A glutamate sits partway along a helix of the target, a DUF7166 domain-containing protein from Staphylococcus, with glutamines a turn away on either side. This helix and the neighboring strands form the site that our binder, a nanobody, faces. All structures and outcomes here are computed, with no measured affinities behind them.

The target sequence is: MEQEQKDVIQDIYTTLGTTVGDKATEYEHHFKEGHNEWTETVDREQNLQAIIEWAIQQIENNFDGVK

The starting nanobody is: QVQLVETGGGLVQPGGSLRLSCAASGFNFYYYSMGWARQVPGKGLEWVSRIFSKGRMNYQDSVKGRFTISRDNAKSTVYLQMNSLKPEDTAVYYCAKIDFDGDVATLLWGQGTQVTVSS

Backbone model:
């Protein structure tokens, strides 16, 4: 396994591990694009959905043959 | 290659309605949050709405109750239904692909579609 792929797996593992232990009910998602910034407040279900989306995307984008 | 193509803009009178569409390609649309932002003349980009892959929705306060974001995963398309339009809604509207890693979002924008609300 390439070092880059190992780094991706570690990032997913750490993020999911942090997420599993998190007890908050309100989260701020920070957005930055060039000079534009904003924050969106989301509930726990939305936060979990976003992190699951991200983890699936990391797998698809960094490992061949996953769909 | 990721592509987002916005359509549906135009000129409309105050109180009118428009429906924007965003056709997406080059990525697995089903697993991404999508959104809309707008470039108001003389100002920077302004957030409008996000729709999560499971269909939960968030809106900027100024558009709540007037705008509805939706998605059709079979067509890889995001929509923005805009009702009760006001002159301050005049902007170039951009569709966005959202990649949020639990800390910071990365965004990719389409080319935009002009909406003009004027009597």
């Amino acid at each position: 396994m390439e070092q880059e792929q190992k780094d991706v797996i570690q990032d997913i593992y750490t993020t999911l591990g942090t997420t599993v232990g998190d007890k908050a009910t309100e989260y701020e998602h920070h957005f930055k694009e060039g000079h534009n910034e904003w924050t969106e407040t989301v509930d726990r279900e939305q936060n979990l959905q976003a992190i699951i989306e991200w983890a699936i995307q990391q797998i698809e984008n960094n490992f061949d043959g996953v769909k | 290659q990721v592509q987002l193509v916005e359509t549906g803009g135009g000129l409309v009178q105050p109180g009118g309605s428009l429906r924007l569409s965003c056709a997406a390609s080059g990525f697995n649309f089903y697993y991404y949050s999508m959104g809309w932002a707008r470039q108001v003349p003389g100002k920077g980009l302004e957030w409008v709405s996000r729709i999560f892959s499971k269909g939960r929705m968030n809106y900027q306060d100024s558009v709540k109750g007037r705008f509805t974001i939706s998605r059709d995963n079979a067509k890889s398309t995001v929509y923005l239904q805009m009702n009760s339009l006001k002159p301050e809604d005049t902007a170039v509207y951009y569709c966005a692909k959202i990649d949020f890693d639990g800390d910071v979002a990365t965004l990719l924008w389409g080319q935009g579609t002009q909406v003009t609300v004027s009597s």

Numbering runs sequentially along each chain, without an antibody scheme. The glutamate is target Glu53, and its helix meets all three binder loops, CDR1, CDR2 and CDR3, while framework residues lie against the strands. Each variant is compared with the reference, the best design so far, and only an edit that improves on it is carried forward.

What happens if we change binder lysine 54 to asparagine, in CDR2? The result is a large predicted gain, and this variant becomes the reference. Lys54 only rests against target Gln49, whereas Asn54 keeps that contact and adds a hydrogen bond. The short amide probably makes a better partner for the glutamine than a long, flexible chain does.

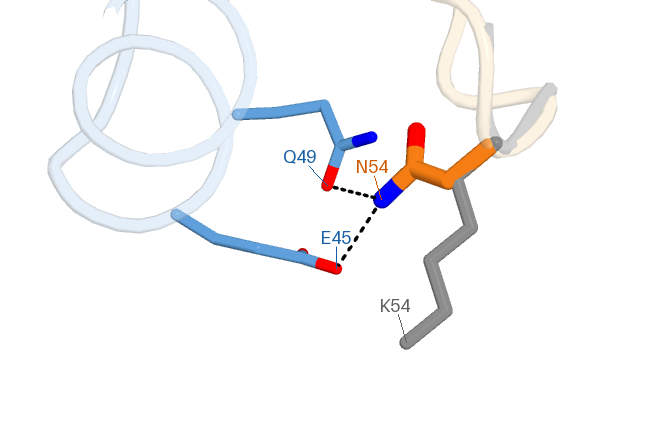
Lysine 54 to asparagine, with the old side chain in gray, the new one in orange, and target Glu45 and Gln49 in blue. Dashes in these pictures mark polar contacts in a single prediction; the discussion ignores those that don't recur across predictions.

Next door, what does serine 53 to leucine do? The modelled interaction gets much weaker. Binder Ser53 hydrogen-bonds to target Gln49 and Glu53, while the leucine variant has no reliable placement on the target. A bulky hydrocarbon plausibly fits poorly between these polar partners.

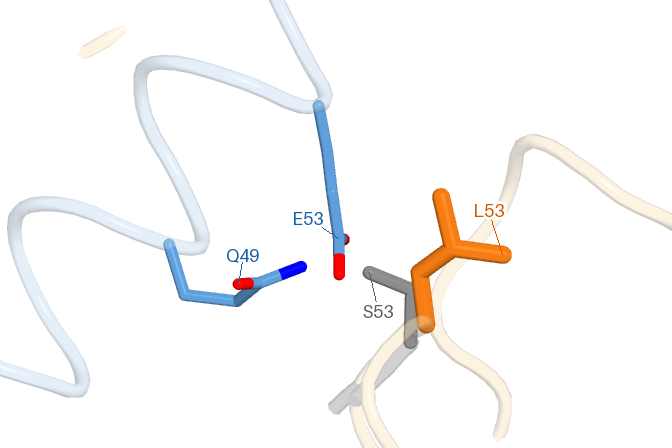
Serine 53 to leucine, beside target Gln49 and Glu53.

How does the binder respond to asparagine 54 to threonine? This edit is predicted to be very damaging. Asn54 bonds to target Gln49, but with Thr54 no trustworthy complex emerges. Threonine is polar too, so perhaps its shorter, branched shape cannot present a bonding group in the same place.

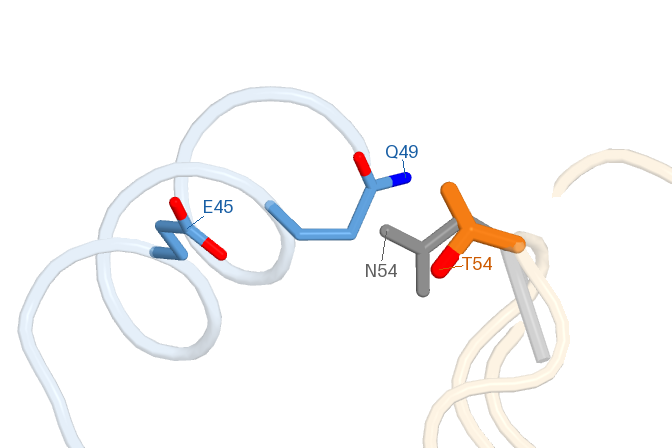
Asparagine 54 to threonine, near target Glu45 and Gln49.

Moving to CDR3, what follows from phenylalanine 100 to asparagine? A large predicted loss follows. Binder Phe100 lies against target His29 and Ala50, whereas Asn100 only grazes His29, His30 and Phe31, and the nanobody sits differently. The ring may fill a space between strand and helix that a small amide cannot.

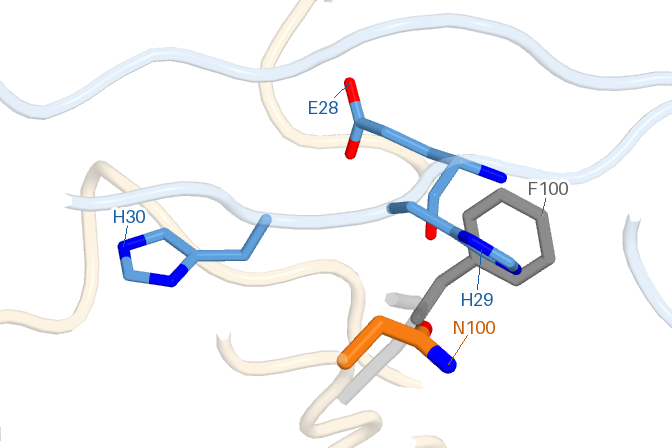
Phenylalanine 100 to asparagine, with the old binder superimposed on the new pose, near target Glu28, His29 and His30.

What about phenylalanine 52 to lysine, in CDR2? Here the modelled interaction becomes far weaker. Binder Phe52 covers part of the target helix around Gln46 and Gln49, and the lysine variant finds no dependable orientation. A flexible, charged chain is probably a poor substitute for that flat surface.

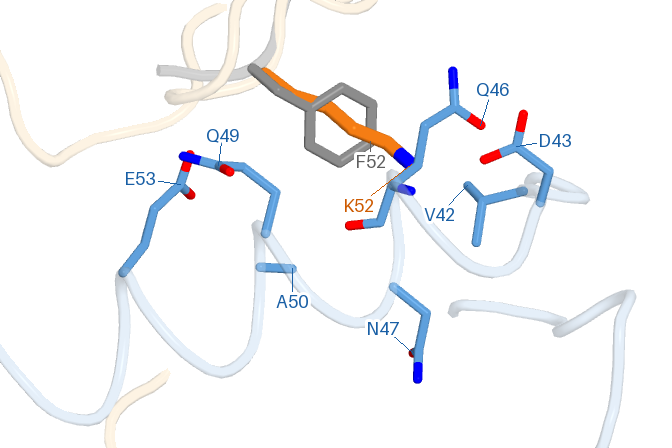
Phenylalanine 52 to lysine, with the variant superimposed on the earlier pose, near target Gln46, Gln49 and Ala50.

In CDR1, what is the effect of asparagine 28 to threonine? It is predicted to be tolerated, with no real change, so the reference keeps Asn28. Either residue hydrogen-bonds to target Glu60, which may be all this position needs. Asparagine's packing there disappears, while binder Val104 gains contact with target Phe31.

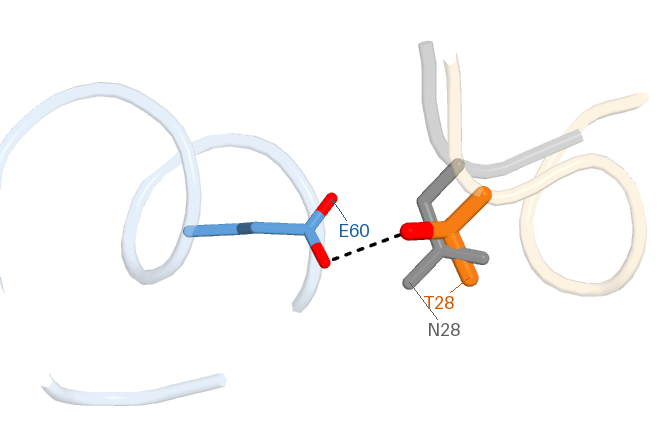
Asparagine 28 to threonine, beside target Glu60.

What would you expect from arginine 56 to serine, in CDR2? The modelled interaction gets stronger, and Ser56 joins Asn54 in the reference. Arginine forms salt bridges with target Asp43 and Glu45, which serine trades for a hydrogen bond to Gln46. In the framework, binder Leu45 now meets target Trp38, and binder Trp47 touches Phe31 and bonds to Glu40, as binder Asn58 loses its bond to that glutamate. Exposed salt bridges often contribute little, and the smaller residue may let the nanobody settle against the strands.

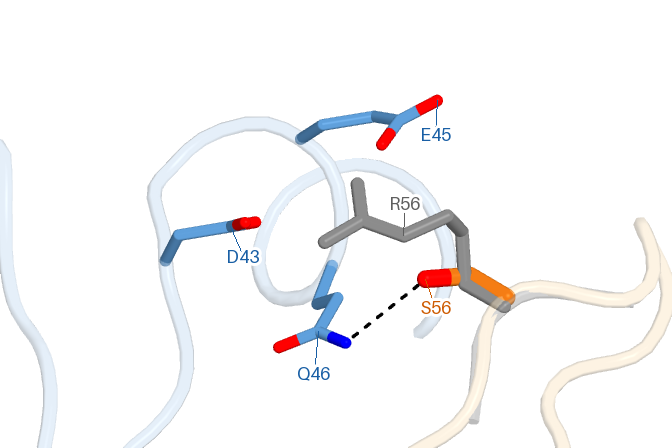
Arginine 56 to serine, with target Asp43, Glu45 and Gln46.

With Ser56 in place, what does asparagine 54 to lysine bring? It brings a large predicted loss. Lysine still touches target Gln49, but the hydrogen bond goes, and binder Leu45 leaves target Trp38. The preference for asparagine over lysine thus holds in both backgrounds.

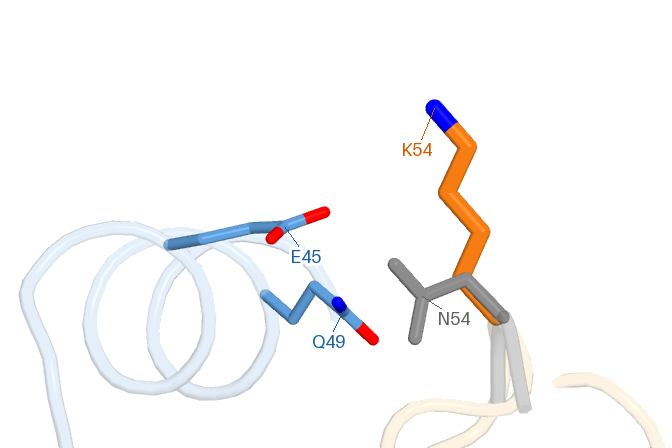
Asparagine 54 to lysine, near target Glu45 and Gln49.

How does phenylalanine 52 to leucine fare? It is predicted to be highly damaging. Binder Leu52 still touches target Gln46 and Gln49 and adds Ala50, so local contacts do not explain the result. Farther away, binder Leu45, Val104 and Leu107 lose their respective contacts with target Trp38, Lys32 and Phe31. The ring's shape may help seat the whole nanobody.

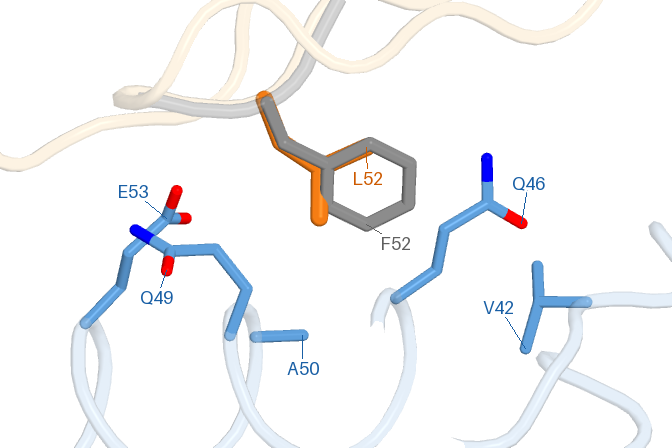
Phenylalanine 52 to leucine, among target Gln46, Gln49 and Ala50.

What comes of aspartate 101 to methionine, in CDR3? The modelled interaction is essentially unchanged, and the reference stands. Binder Asp101 only brushes target Trp54, and methionine finds no lasting partner. A hydrophobic side chain presumably offers little unless it has something to lie against.

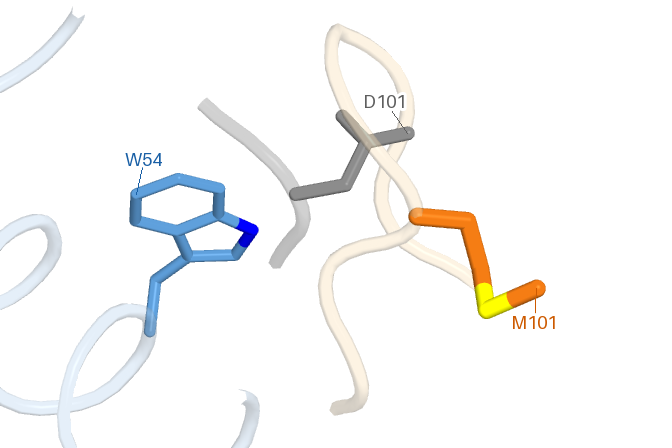
Aspartate 101 to methionine, near target Trp54.

Back in CDR2, where does serine 53 to asparagine lead? It leads to a predicted loss. Binder Asn53 keeps the hydrogen bond to target Gln49 and the backbone bond to Glu53, but loses serine's side-chain bond to that glutamate. This suggests that the small hydroxyl is particularly well placed for the carboxylate.

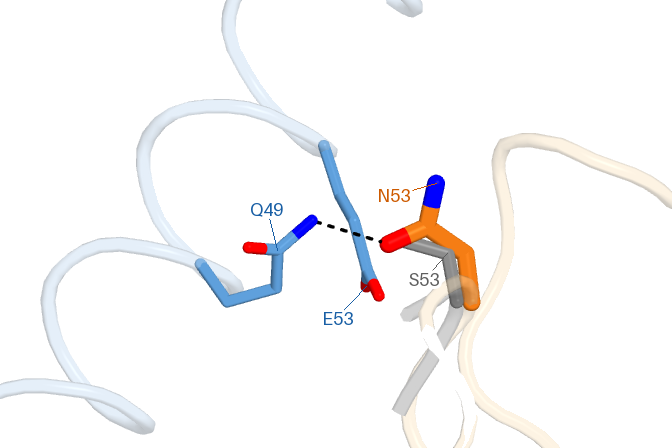
Serine 53 to asparagine, beside target Gln49 and Glu53.

What if we change isoleucine 98 to valine, in CDR3? There is neither a predicted gain nor a loss, and Ile98 stays. Both side chains rest on target Phe31, so one carbon fewer seems to matter little, even though binder Val104 loses contact with target Lys32.

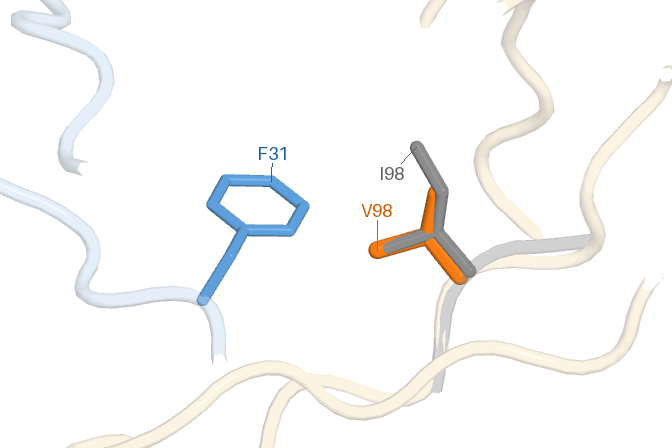
Isoleucine 98 to valine, against target Phe31.

And one residue along, aspartate 99 to asparagine? The edit is predicted to be tolerated but offers no advantage, so it is left behind. Binder Asp99 scarcely reaches target Gln57, and Asn99 has no consistent contact, so the charge appears dispensable. Binder Phe100 also slips away from target His29 and Ala50 without evident cost.

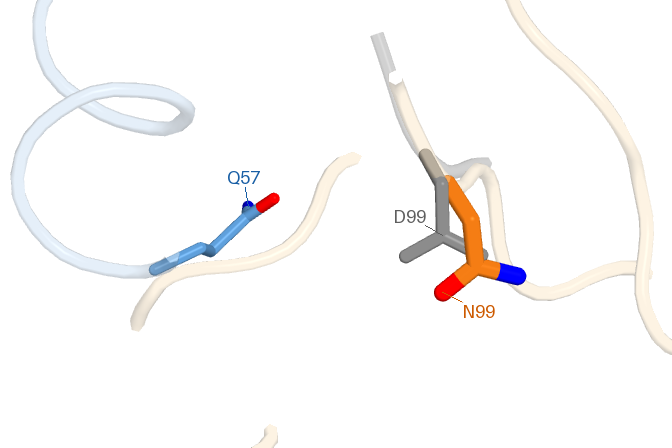
Aspartate 99 to asparagine, near target Gln57.

What does the binder make of phenylalanine 100 to tyrosine? This is predicted to be advantageous, and Tyr100 enters the reference. Where phenylalanine touches target His29 and Ala50, tyrosine lies along Ala50, Glu53, Trp54 and Gln57, with a hydrogen bond to Glu53 and a backbone bond to Gln57. The hydroxyl probably anchors the ring on the helix. In CDR1, Tyr32 gains a bond to target Glu60, while Asn28 stops packing there and Tyr31 loses its backbone bond to Gln57.

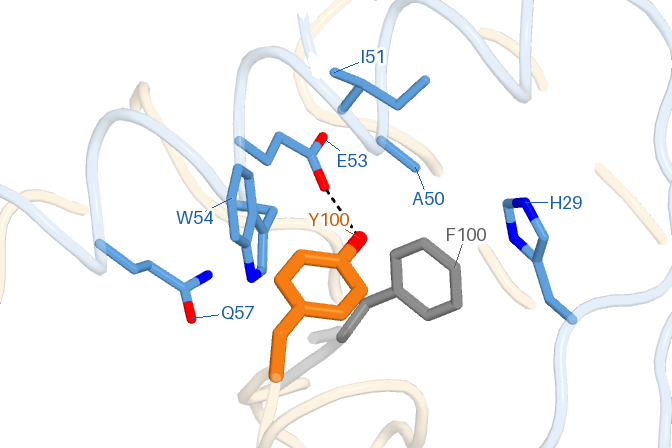
Phenylalanine 100 to tyrosine, with target His29, Ala50, Glu53, Trp54 and Gln57.

How about tyrosine 32 to histidine, in CDR1? The modelled interaction holds about level, and the reference retains Tyr32. Histidine gives up the packing against target Gln57 but keeps the hydrogen bond to Glu60. Contacts elsewhere shift in both directions and may offset each other: target Glu33, for instance, loses a bond to binder Trp109 and gains a backbone bond with Leu107.

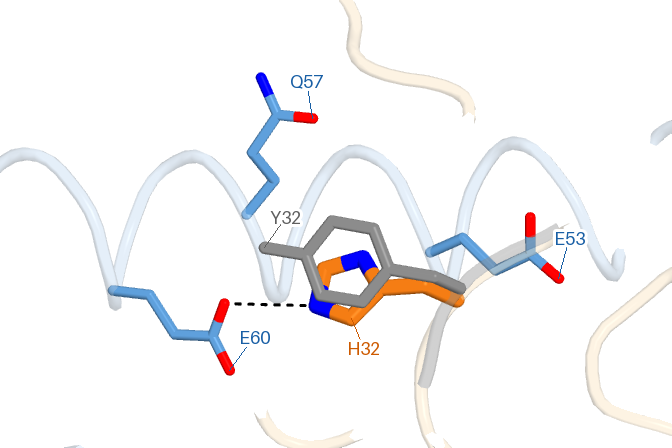
Tyrosine 32 to histidine, near target Glu53, Gln57 and Glu60.

What happens with serine 53 to tyrosine, in CDR2? The predicted loss is large. Binder Tyr53 retains packing and a backbone bond with target Glu53, but the side-chain bonds to Gln49 and Glu53 vanish. Among other shifts, binder Tyr100 stops packing against Glu53 and Tyr32 loses its bond to Glu60. The ring likely carries its hydroxyl too far out to replace serine's.

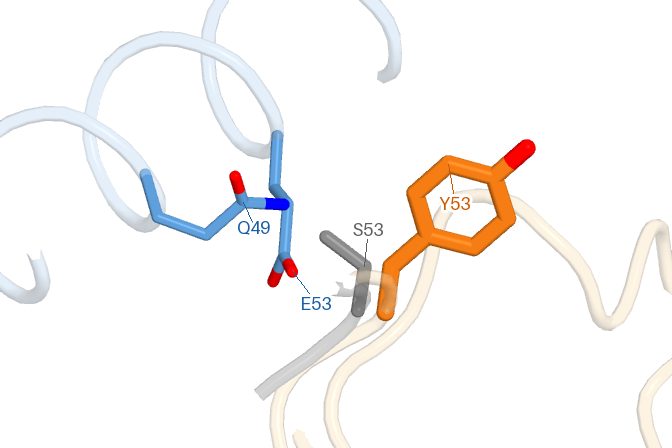
Serine 53 to tyrosine, beside target Gln49 and Glu53.

How does asparagine 54 to histidine compare? It is predicted to be tolerated, about even with the reference, which keeps Asn54. Binder His54 touches target Gln49 and Glu45 and hydrogen-bonds to the latter instead. That new bond may compensate for the old one and for a few contacts lost elsewhere.

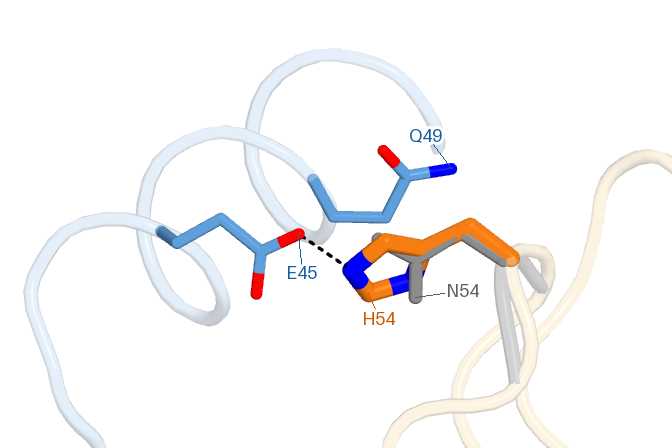
Asparagine 54 to histidine, with target Glu45 and Gln49.

With Tyr100 present, what does serine 53 to asparagine do? The modelled interaction gets much weaker. Binder Asn53 now only skims target Gln49 and Glu53, where serine bonds to both. Its neighbors Phe52 and Asn54 lose, respectively, their packing and their bond with Gln49, and new contacts elsewhere apparently fail to compensate. The cost of an edit can evidently depend on its background.

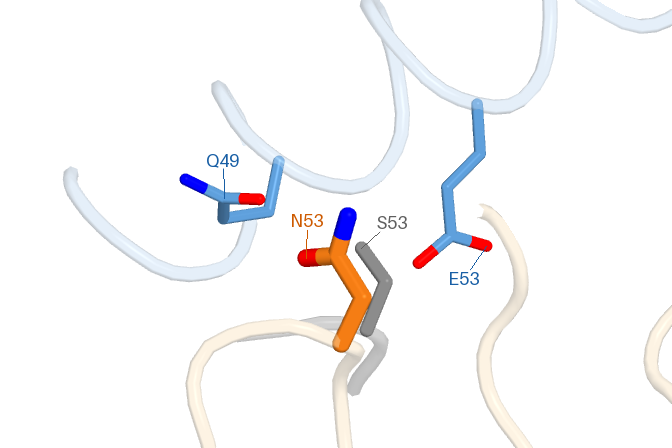
Serine 53 to asparagine, shown with target Gln49 and Glu53.

The best design overall combines lysine 54 to asparagine, arginine 56 to serine and phenylalanine 100 to tyrosine. It shows a large predicted gain over the start, and its interface is modelled with confidence.

Its sequence is: QVQLVETGGGLVQPGGSLRLSCAASGFNFYYYSMGWARQVPGKGLEWVSRIFSNGSMNYQDSVKGRFTISRDNAKSTVYLQMNSLKPEDTAVYYCAKIDYDGDVATLLWGQGTQVTVSS

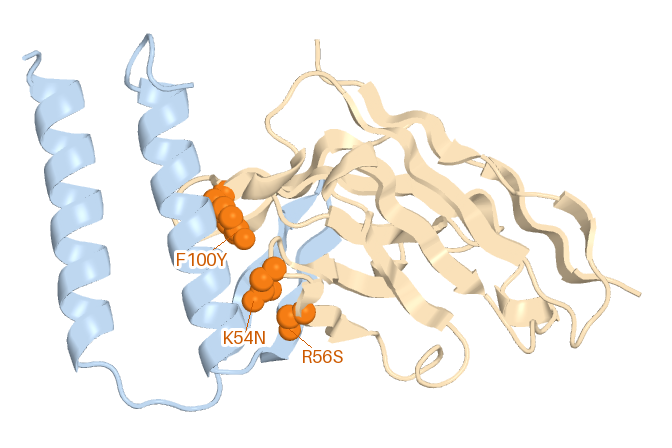
The whole final complex, with the target in pale blue, the binder in pale orange, and side chains that differ from the start as orange spheres.

So what does this target want from a binder? The predictions favor closely fitted hydrogen bonds to its helix, especially at Gln49 and Glu53. On the binder, that means serine at 53, a side chain at 54 that can bond to the helix, as asparagine and histidine do, and serine over arginine at 56. They also favor aromatic rings against the helix, with phenylalanine at 52 and tyrosine at 100. Around this core, CDR1 bonds to target Glu60, while hydrophobic CDR3 and framework residues cover target Phe31 and Trp38.

Binder positions 28, 32, 98, 99 and 101 each accept the one replacement tried, without predicted benefit. The predictions argue against larger residues at 53, lysine or threonine at 54, and removing the ring at 52 or 100.